Variants of a helical minibinder against a bacterial mRNA interferase

The starting design was a 91-residue minibinder that lay with its second and third helices against a bacterial mRNA interferase. Every structure and binding outcome described here is a computed prediction, with no measured affinity behind it.

Target sequence: MKRGEVWWADLGPYRLREQTGRRPVVIWQSDTLTQVLQSVLVIPLTANRQRANLAGTAVVASSPDGLPEDSVALAFQLRAIPKSALQTKIRSLSEDELAELELATDEALGRVEPEKASE

Starting binder: SKAKLDEAASLLQEFKDALAGAGKLSPEDIESLMAASDRINAVKDDVFDSLMERLDAGKDLEESRAELKRIVSLASEFLEAFLEFQERAAQ

The predicted pose of the binder on its target:
């Protein structure tokens, strides 16, 4: 389990409104903390592509052997889950996807003004 | 949705106060703070779902954007508090 890895996770009581069962998530916790804690910070993904229009989001691409659909990482929904909720590693984010998610995280934390501020 | 945003802010303050008051975290403290975190996330999900429904319907866009800014700010504060909790729980 390393930062920037995409996993299938059972989000049980933490699930978003549309689905029960497993959801893809991105591990977004330092590897040092992941080694010592029983919990892990994750960013949940949604297949609802309209969410990419929101500040604080980043696109995570589908692939034949990976995510079945292009997905949107919702950085403002960052949350802790038990490590036992992580089921299957899908892949690591590309360098471009990491950079976009870092920016999305900064936007979600209020460290960077959203695109709206340029208007 | 103002009531839900106020609930989220109150739960976050309770989390922060419990963390500040605990000193060294016992196993009981860790379990309690994780449960409080779960409650905060449940309220956040309710607010987010309501906001997305209003945005998808094209309703009250200015008010919905203001509420989104507020929930994002609360989420930022929660993340910082939770990272502190994780570091102390690791000790």
């Amino acid at each position: 389990m390393k930062r920037g890895e995409v996993w299938w996770a059972d989000l049980g009581p933490y699930r978003l409104r549309e689905q029960t069962g497993r959801r893809p998530v991105v591990i977004w916790q330092s590897d040092t903390l992941t080694q010592v804690l029983q919990s892990v910070l994750v960013i949940p993904l949604t297949a609802n592509r309209q969410r990419a229009n929101l500040a604080g989001t980043a696109v995570v691409a589908s692939s034949p052997d990976g995510l079945p659909e292009d997905s949107v990482a919702l950085a403002f929904q960052l949350r802790a889950i038990p490590k036992s909720a992580l089921q299957t590693k899908i892949r690591s984010l590309s360098e471009d996807e990491l950079a976009e998610l870092e920016l999305a995280t900064d936007e979600a934390l209020g460290r960077v003004e959203p695109e709206k501020a340029s208007e | 949705s103002k009531a839900k945003l106020d609930e989220a802010a109150s739960l976050l303050q309770e989390f922060k106060d419990a963390l500040a008051g605990a000193g060294k975290l016992s196993p009981e403290d860790i379990e309690s703070l994780m449960a409080a975190s779960d409650r905060i996330n449940a309220v956040k999900d309710d607010v987010f779902d309501s906001l997305m429904e209003r945005l998808d319907a094209g309703k009250d866009l200015e008010e919905s954007r203001a509420e989104l800014k507020r929930i994002v700010s609360l989420a930022s504060e929660f993340l910082e508090a939770f990272l502190e909790f994780q570091e102390r729980a690791a000790q």

On binder helix 2, Phe48 rested against the target's Leu74, Phe76 and Gln77, while Asp45 and Asp56 formed salt bridges with target Arg79 and Arg51, respectively. Helix 3 ran along a largely hydrophobic stretch of the target, from Phe76 past Leu109 and Leu78 to Leu41 and Leu37. All mutations below were made in the binder.

The first mutant changed Glu87 to Val, at a helix 3 position that only grazed target Leu33. Predicted affinity hardly moved, and the starting design remained the running best. The valine found no steady partner, suggesting that this position lay at the margin of the interface.

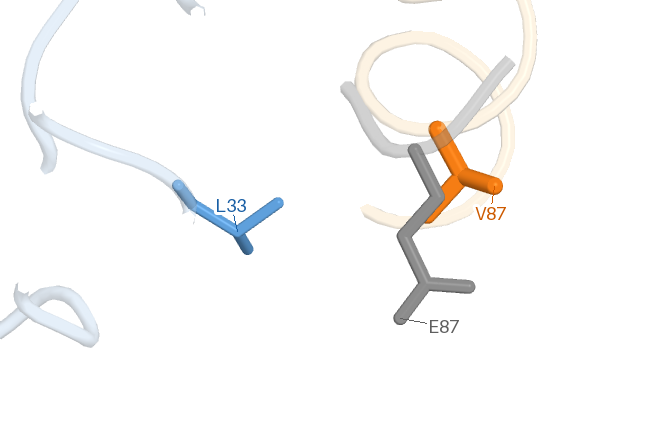
Glu87 to Val near target Leu33, with the old side chain gray, the new one orange and the target's residues blue. In every panel, a dashed line is a polar contact in that particular model; the text counts only contacts that most of the models share.

Next came Val72 to Leu together with Ser76 to Ala, both on helix 3. Val72 had touched target Phe76, and Ser76 had sat against target Leu109 and hydrogen-bonded to its backbone. Predicted affinity rose sharply, making this the running best. Both new residues kept the same partners, although the hydrogen bond was gone. Target Phe76 also gained a contact with binder Leu79 and a backbone hydrogen bond from binder Lys44, while binder Phe48 shifted toward target Leu54. Leucine and alanine both favor helices and may have fitted this nonpolar surface more closely, but neither could be credited alone.

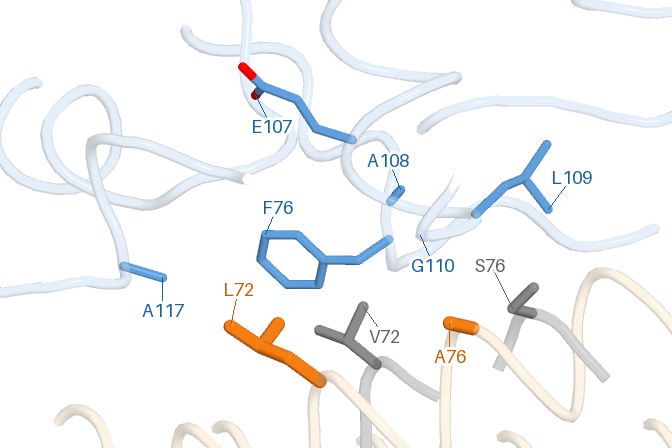
Val72 to Leu and Ser76 to Ala, with target residues including Phe76 and Leu109.

Phe48 to Tyr altered the helix 2 ring that now lay against target Leu54 and Phe76. The result was a large fall in predicted affinity. Tyrosine touched target Phe76 and Gln77 but left Leu54, and binder Leu79 lost its contact with target Phe76. In this setting, the added hydroxyl probably entered a greasy site without a partner to repay the loss of water.

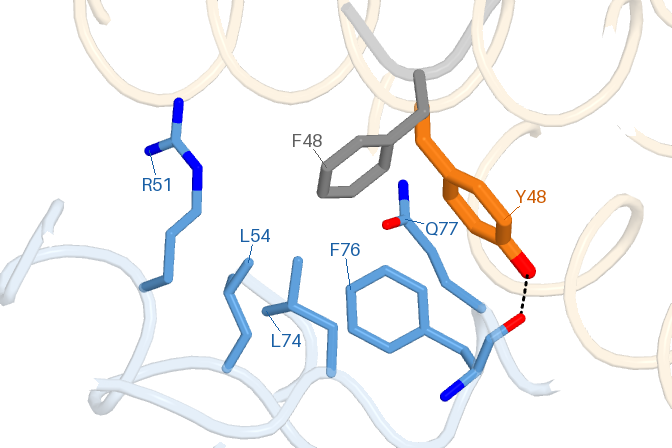
Phe48 to Tyr among target Arg51, Leu54, Leu74, Phe76 and Gln77.

Phe48 to Tyr was then paired with Asp56 to Glu, changing both that ring and the acid bridging to target Arg51. Again predicted affinity fell steeply. The binder could not be placed reliably on the target, so there were no contacts to interpret, though the tyrosine alone had been enough for a large loss.

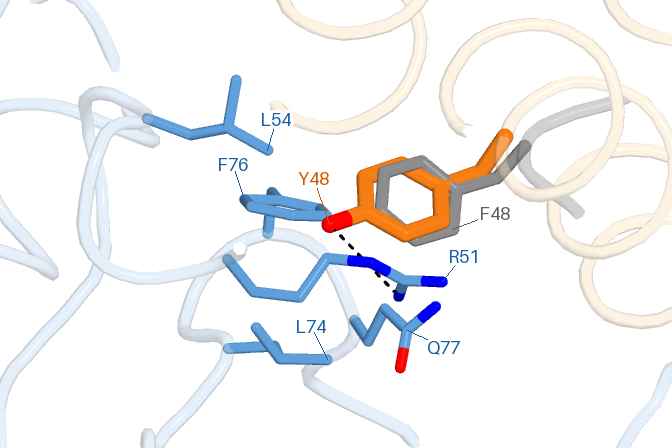
Phe48 to Tyr from the double mutant, with target Leu54, Leu74 and Phe76.

Another mutant changed Phe48 to Arg, at the same spot beside target Leu54 and Phe76. Predicted affinity fell far below that of the running best, and no trustworthy binding arrangement emerged. A flexible, charged side chain was presumably a poor substitute for a ring in a hydrophobic patch bordered by target arginines.

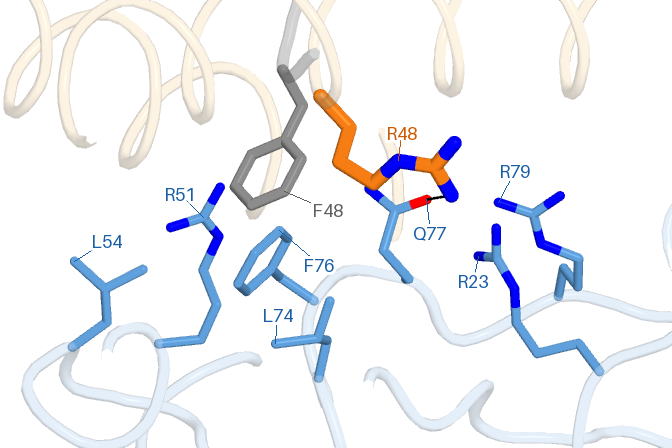
Phe48 to Arg, with target residues including Arg51, Leu54, Phe76 and Arg79.

Asp56 to Tyr replaced the helix 2 acid paired with target Arg51. This brought a steep fall in predicted affinity. The tyrosine leaned against target Gln50 instead, and that contact apparently could not make up for the missing salt bridge.

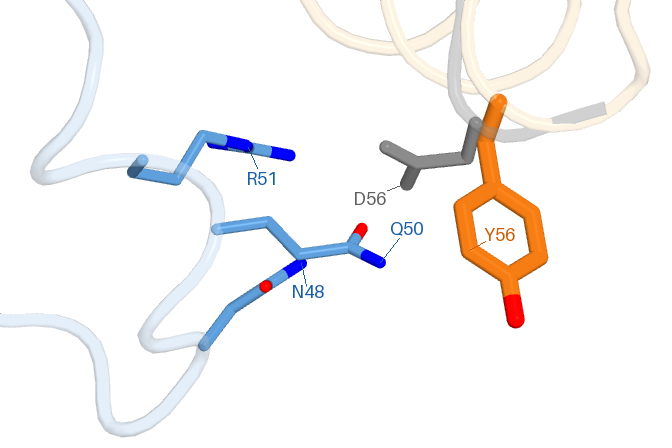
Asp56 to Tyr beside target Asn48, Gln50 and Arg51.

Met52 to Phe and Leu72 to Lys came together. Met52, on helix 2, had touched target Arg51 and Leu54, and Leu72 had touched target Phe76. Predicted affinity stayed about level, and neither mutation was kept. The phenylalanine additionally reached target Leu16 and Phe76, while the lysine stayed against Phe76 and hydrogen-bonded to the backbone of target Ala55. Binder Lys44, Phe48 and Leu79 lost contacts, however, so gains and losses may have cancelled.

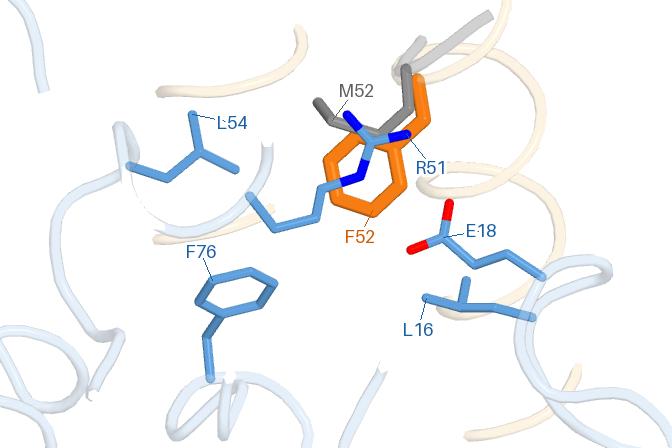
Met52 to Phe with target Leu16, Glu18, Arg51, Leu54 and Phe76.

Glu80 to Arg reversed the charge of a helix 3 residue that lay against target Leu109 and formed a salt bridge with target Arg111. Predicted affinity rose, and this mutant became the running best. The arginine gave up the bridge and hydrogen-bonded to the backbone of Leu109. That leucine sits at the end of a target helix, where an exposed carbonyl would plausibly welcome a positively charged donor.

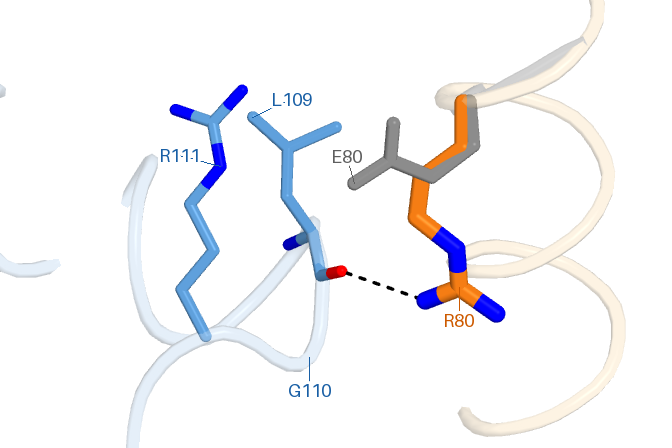
Glu80 to Arg beside target Leu109, Gly110 and Arg111.

Glu53 to Arg made the same reversal on helix 2, where the glutamate paired with target Arg17. There was no clear change in predicted affinity, so Glu53 stayed. The arginine made no lasting target contact, which suggested that the original salt bridge had contributed little.

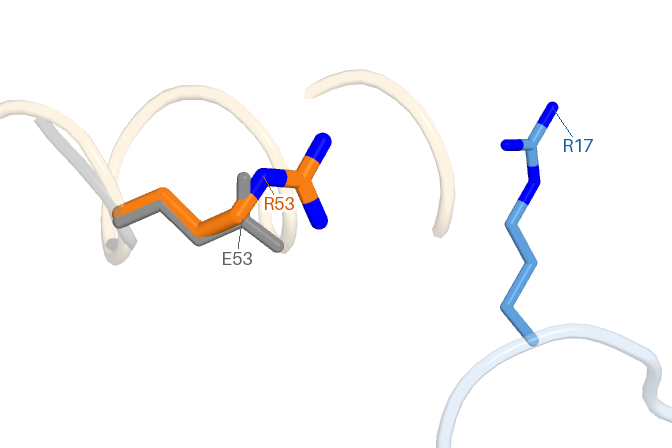
Glu53 to Arg near target Arg17.

Ile71 to Tyr changed a helix 3 residue that had no consistent contact with the target. Predicted affinity rose, and the tyrosine was carried forward in the new running best. Its ring reached target Phe76, and binder Phe48 regained contact with target Leu74. The longer aromatic side chain likely helped enclose Phe76 from a position where isoleucine fell short.

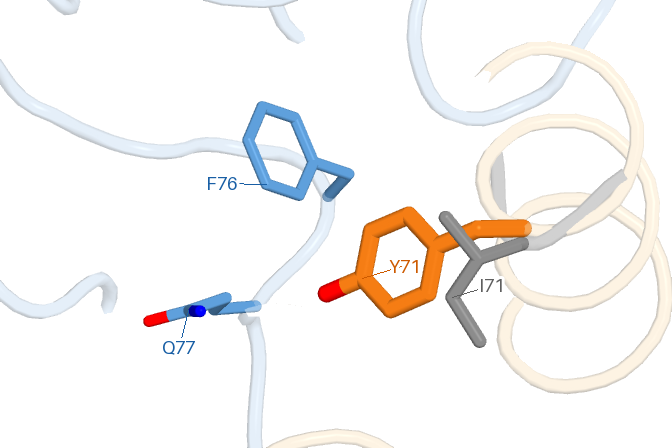
Ile71 to Tyr beside target Phe76 and Gln77.

Farther along helix 3, Gln86 to Tyr replaced a residue that hydrogen-bonded to target Gln29 and touched target Leu33, Leu37 and Leu41. Predicted affinity held steady, leaving the running best unchanged. The tyrosine left Leu33 but kept the other partners, reached target Ala80 and hydrogen-bonded to the side chain and backbone of target Ser39. The richer contacts did not explain the flat result.

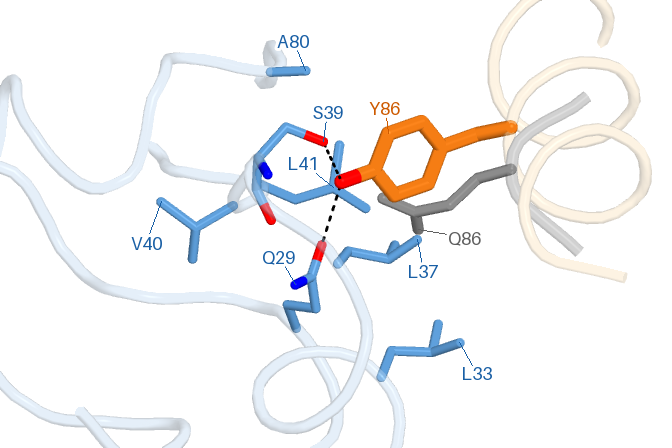
Gln86 to Tyr with target residues including Gln29, Leu37, Ser39 and Leu41.

Glu87 to Trp returned to the position that skimmed target Leu33. Predicted affinity was essentially unchanged, and the mutation was dropped. Like valine, tryptophan failed to engage the target, probably because the position faced mostly toward solvent.

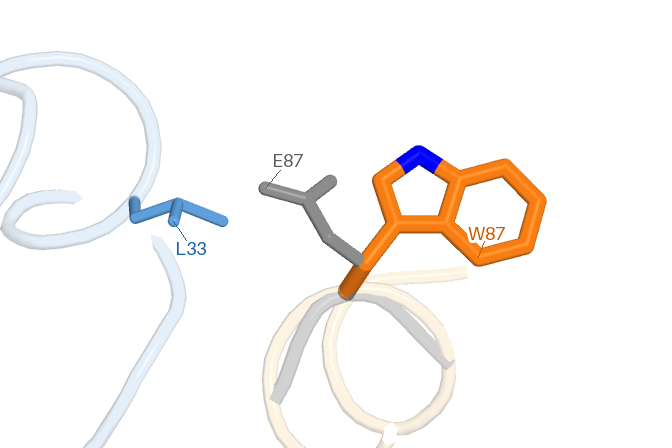
Glu87 to Trp near target Leu33.

The next mutant combined Phe48 to Tyr with Gln86 to Tyr. Phe48 now touched target Leu54, Leu74 and Phe76, and Gln86 met target Gln29 and the nearby leucines. The pair left predicted affinity about where it was and was not kept. Tyr48 stayed against target Phe76 and hydrogen-bonded to target Arg51, while Tyr86 again bonded to target Gln29 and Ser39. Finding a partner for its hydroxyl may have made Tyr48 tolerable here. The binder had also acquired Arg80 and Tyr71 since the earlier attempts, so the difference could not be assigned to Tyr86.

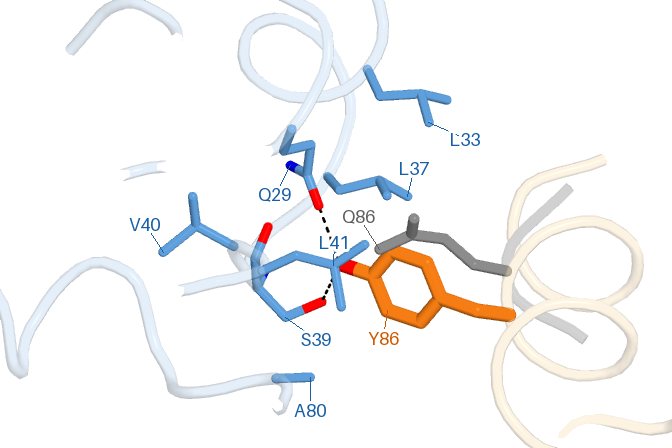
Gln86 to Tyr from the mutant also carrying Tyr48, with target Gln29, Ser39 and Leu41.

Gln86 to Tyr, at the site by target Gln29, was also combined with Arg65 to Glu, which changed a helix 3 residue resting against target Glu119. Predicted affinity neither rose nor fell appreciably, and the running best stood. Tyr86 repeated its earlier contacts, while Glu65 had no stable partner. The contact with the very end of the target chain was probably dispensable.

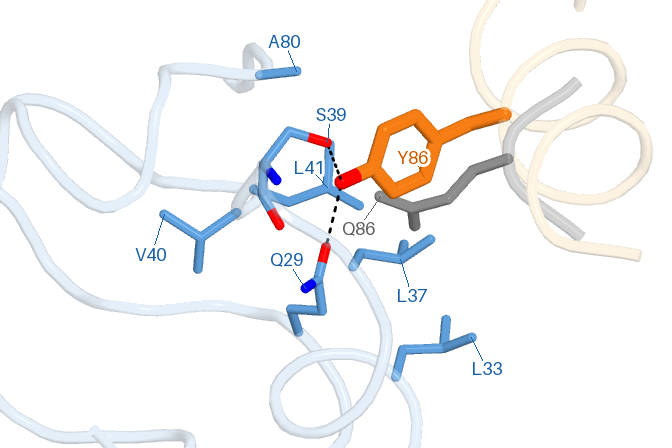
Gln86 to Tyr from the mutant also carrying Glu65, with target Gln29, Leu37 and Ser39.

Ala90 to Met enlarged a residue at the tip of helix 3 that lightly brushed target Leu33, Val36 and Leu37. Predicted affinity remained much the same, so alanine was retained. Methionine settled against those residues, but ordering a flexible side chain at a helix end may have cost as much as it returned.

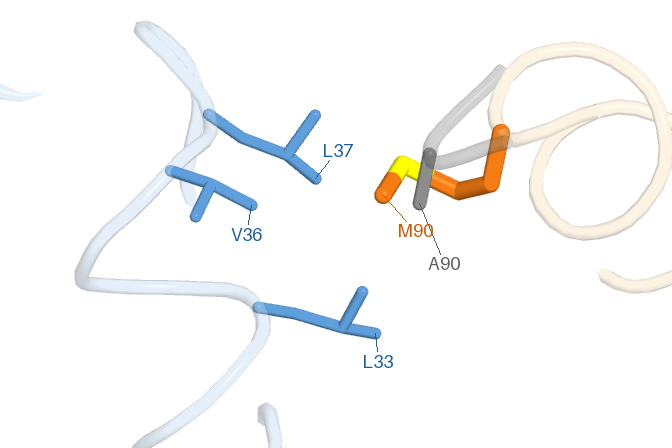
Ala90 to Met beside target Leu33, Val36 and Leu37.

Leu79 to Ile reshaped a helix 3 side chain lodged against target Phe76, Leu78 and Leu109. No real shift in predicted affinity followed, and leucine stayed. Isoleucine met the same partners, suggesting that the site accepted either branching pattern in a nonpolar residue of this size.

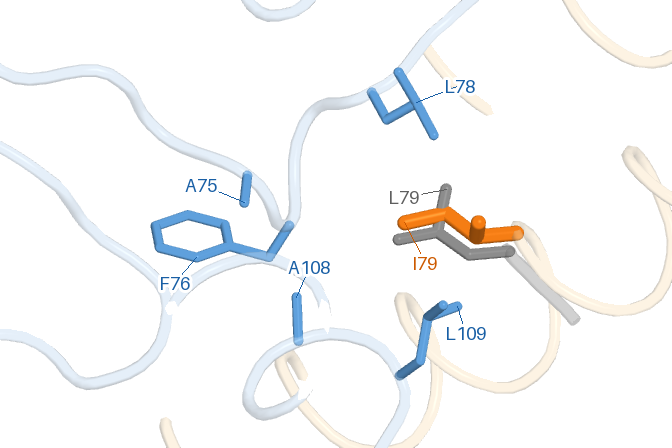
Leu79 to Ile with target residues including Phe76, Leu78 and Leu109.

Asp56 to Glu was paired with Phe82 to Asp. Asp56 had bridged to target Arg51, and Phe82, on helix 3, had covered target Leu41 and Ala80. Predicted affinity was comparable to that of the running best, and neither mutation was adopted. Glutamate preserved the salt bridge, whereas Asp82 made only glancing contact, and binder Gln86 moved its hydrogen bond from target Gln29 to Ser39. Charge seemed to matter more than length at position 56, and the Phe82 ring appeared expendable, although opposing effects could have been hidden in the pair.

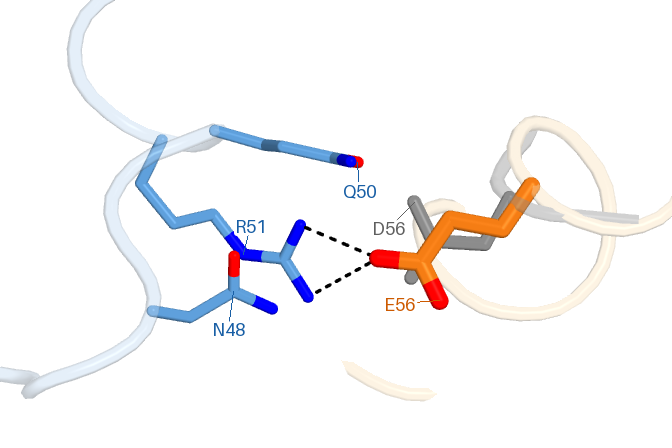
Asp56 to Glu beside target Asn48, Gln50 and Arg51.

The best design overall carried Ile71 to Tyr, Val72 to Leu, Ser76 to Ala and Glu80 to Arg. Its predicted affinity was far above that of the start, and its interface was modelled with confidence.

Final binder: SKAKLDEAASLLQEFKDALAGAGKLSPEDIESLMAASDRINAVKDDVFDSLMERLDAGKDLEESRAELKRYLSLAAEFLRAFLEFQERAAQ

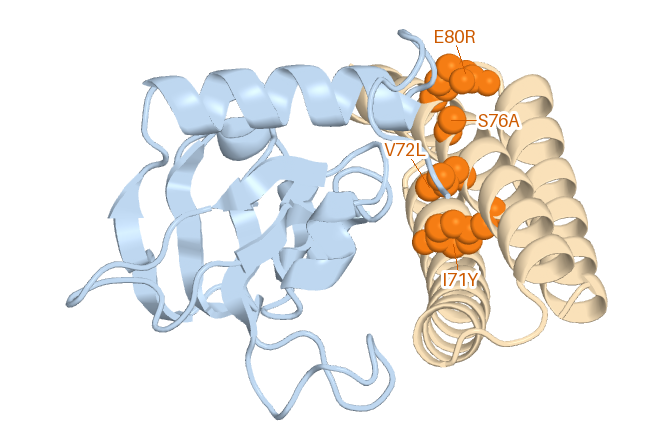
The whole final complex, with the target pale blue, the binder pale orange and the side chains that differ from the start as orange spheres.

Taken together, the predictions favored a binder that surrounded target Phe76 with aromatic and aliphatic side chains: phenylalanine at binder position 48, tyrosine at 71, leucine at 72, and leucine or isoleucine at 79. Beside target Leu109, they favored a small alanine at 76, tested only together with Leu72, and an arginine at 80 able to reach the target backbone. They also favored an acid at binder position 56 to pair with target Arg51.

The changes to avoid, by these predictions, were trading that acid for tyrosine and putting arginine at 48. Tyrosine at 48 was risky too, tolerated only in a later combination where it found a hydrogen bond. Mutants at binder positions 53, 65, 82, 86, 87 and 90 left predicted affinity about level, even when they added contacts, and the predicted gains all came from the region around target Phe76 and Leu109.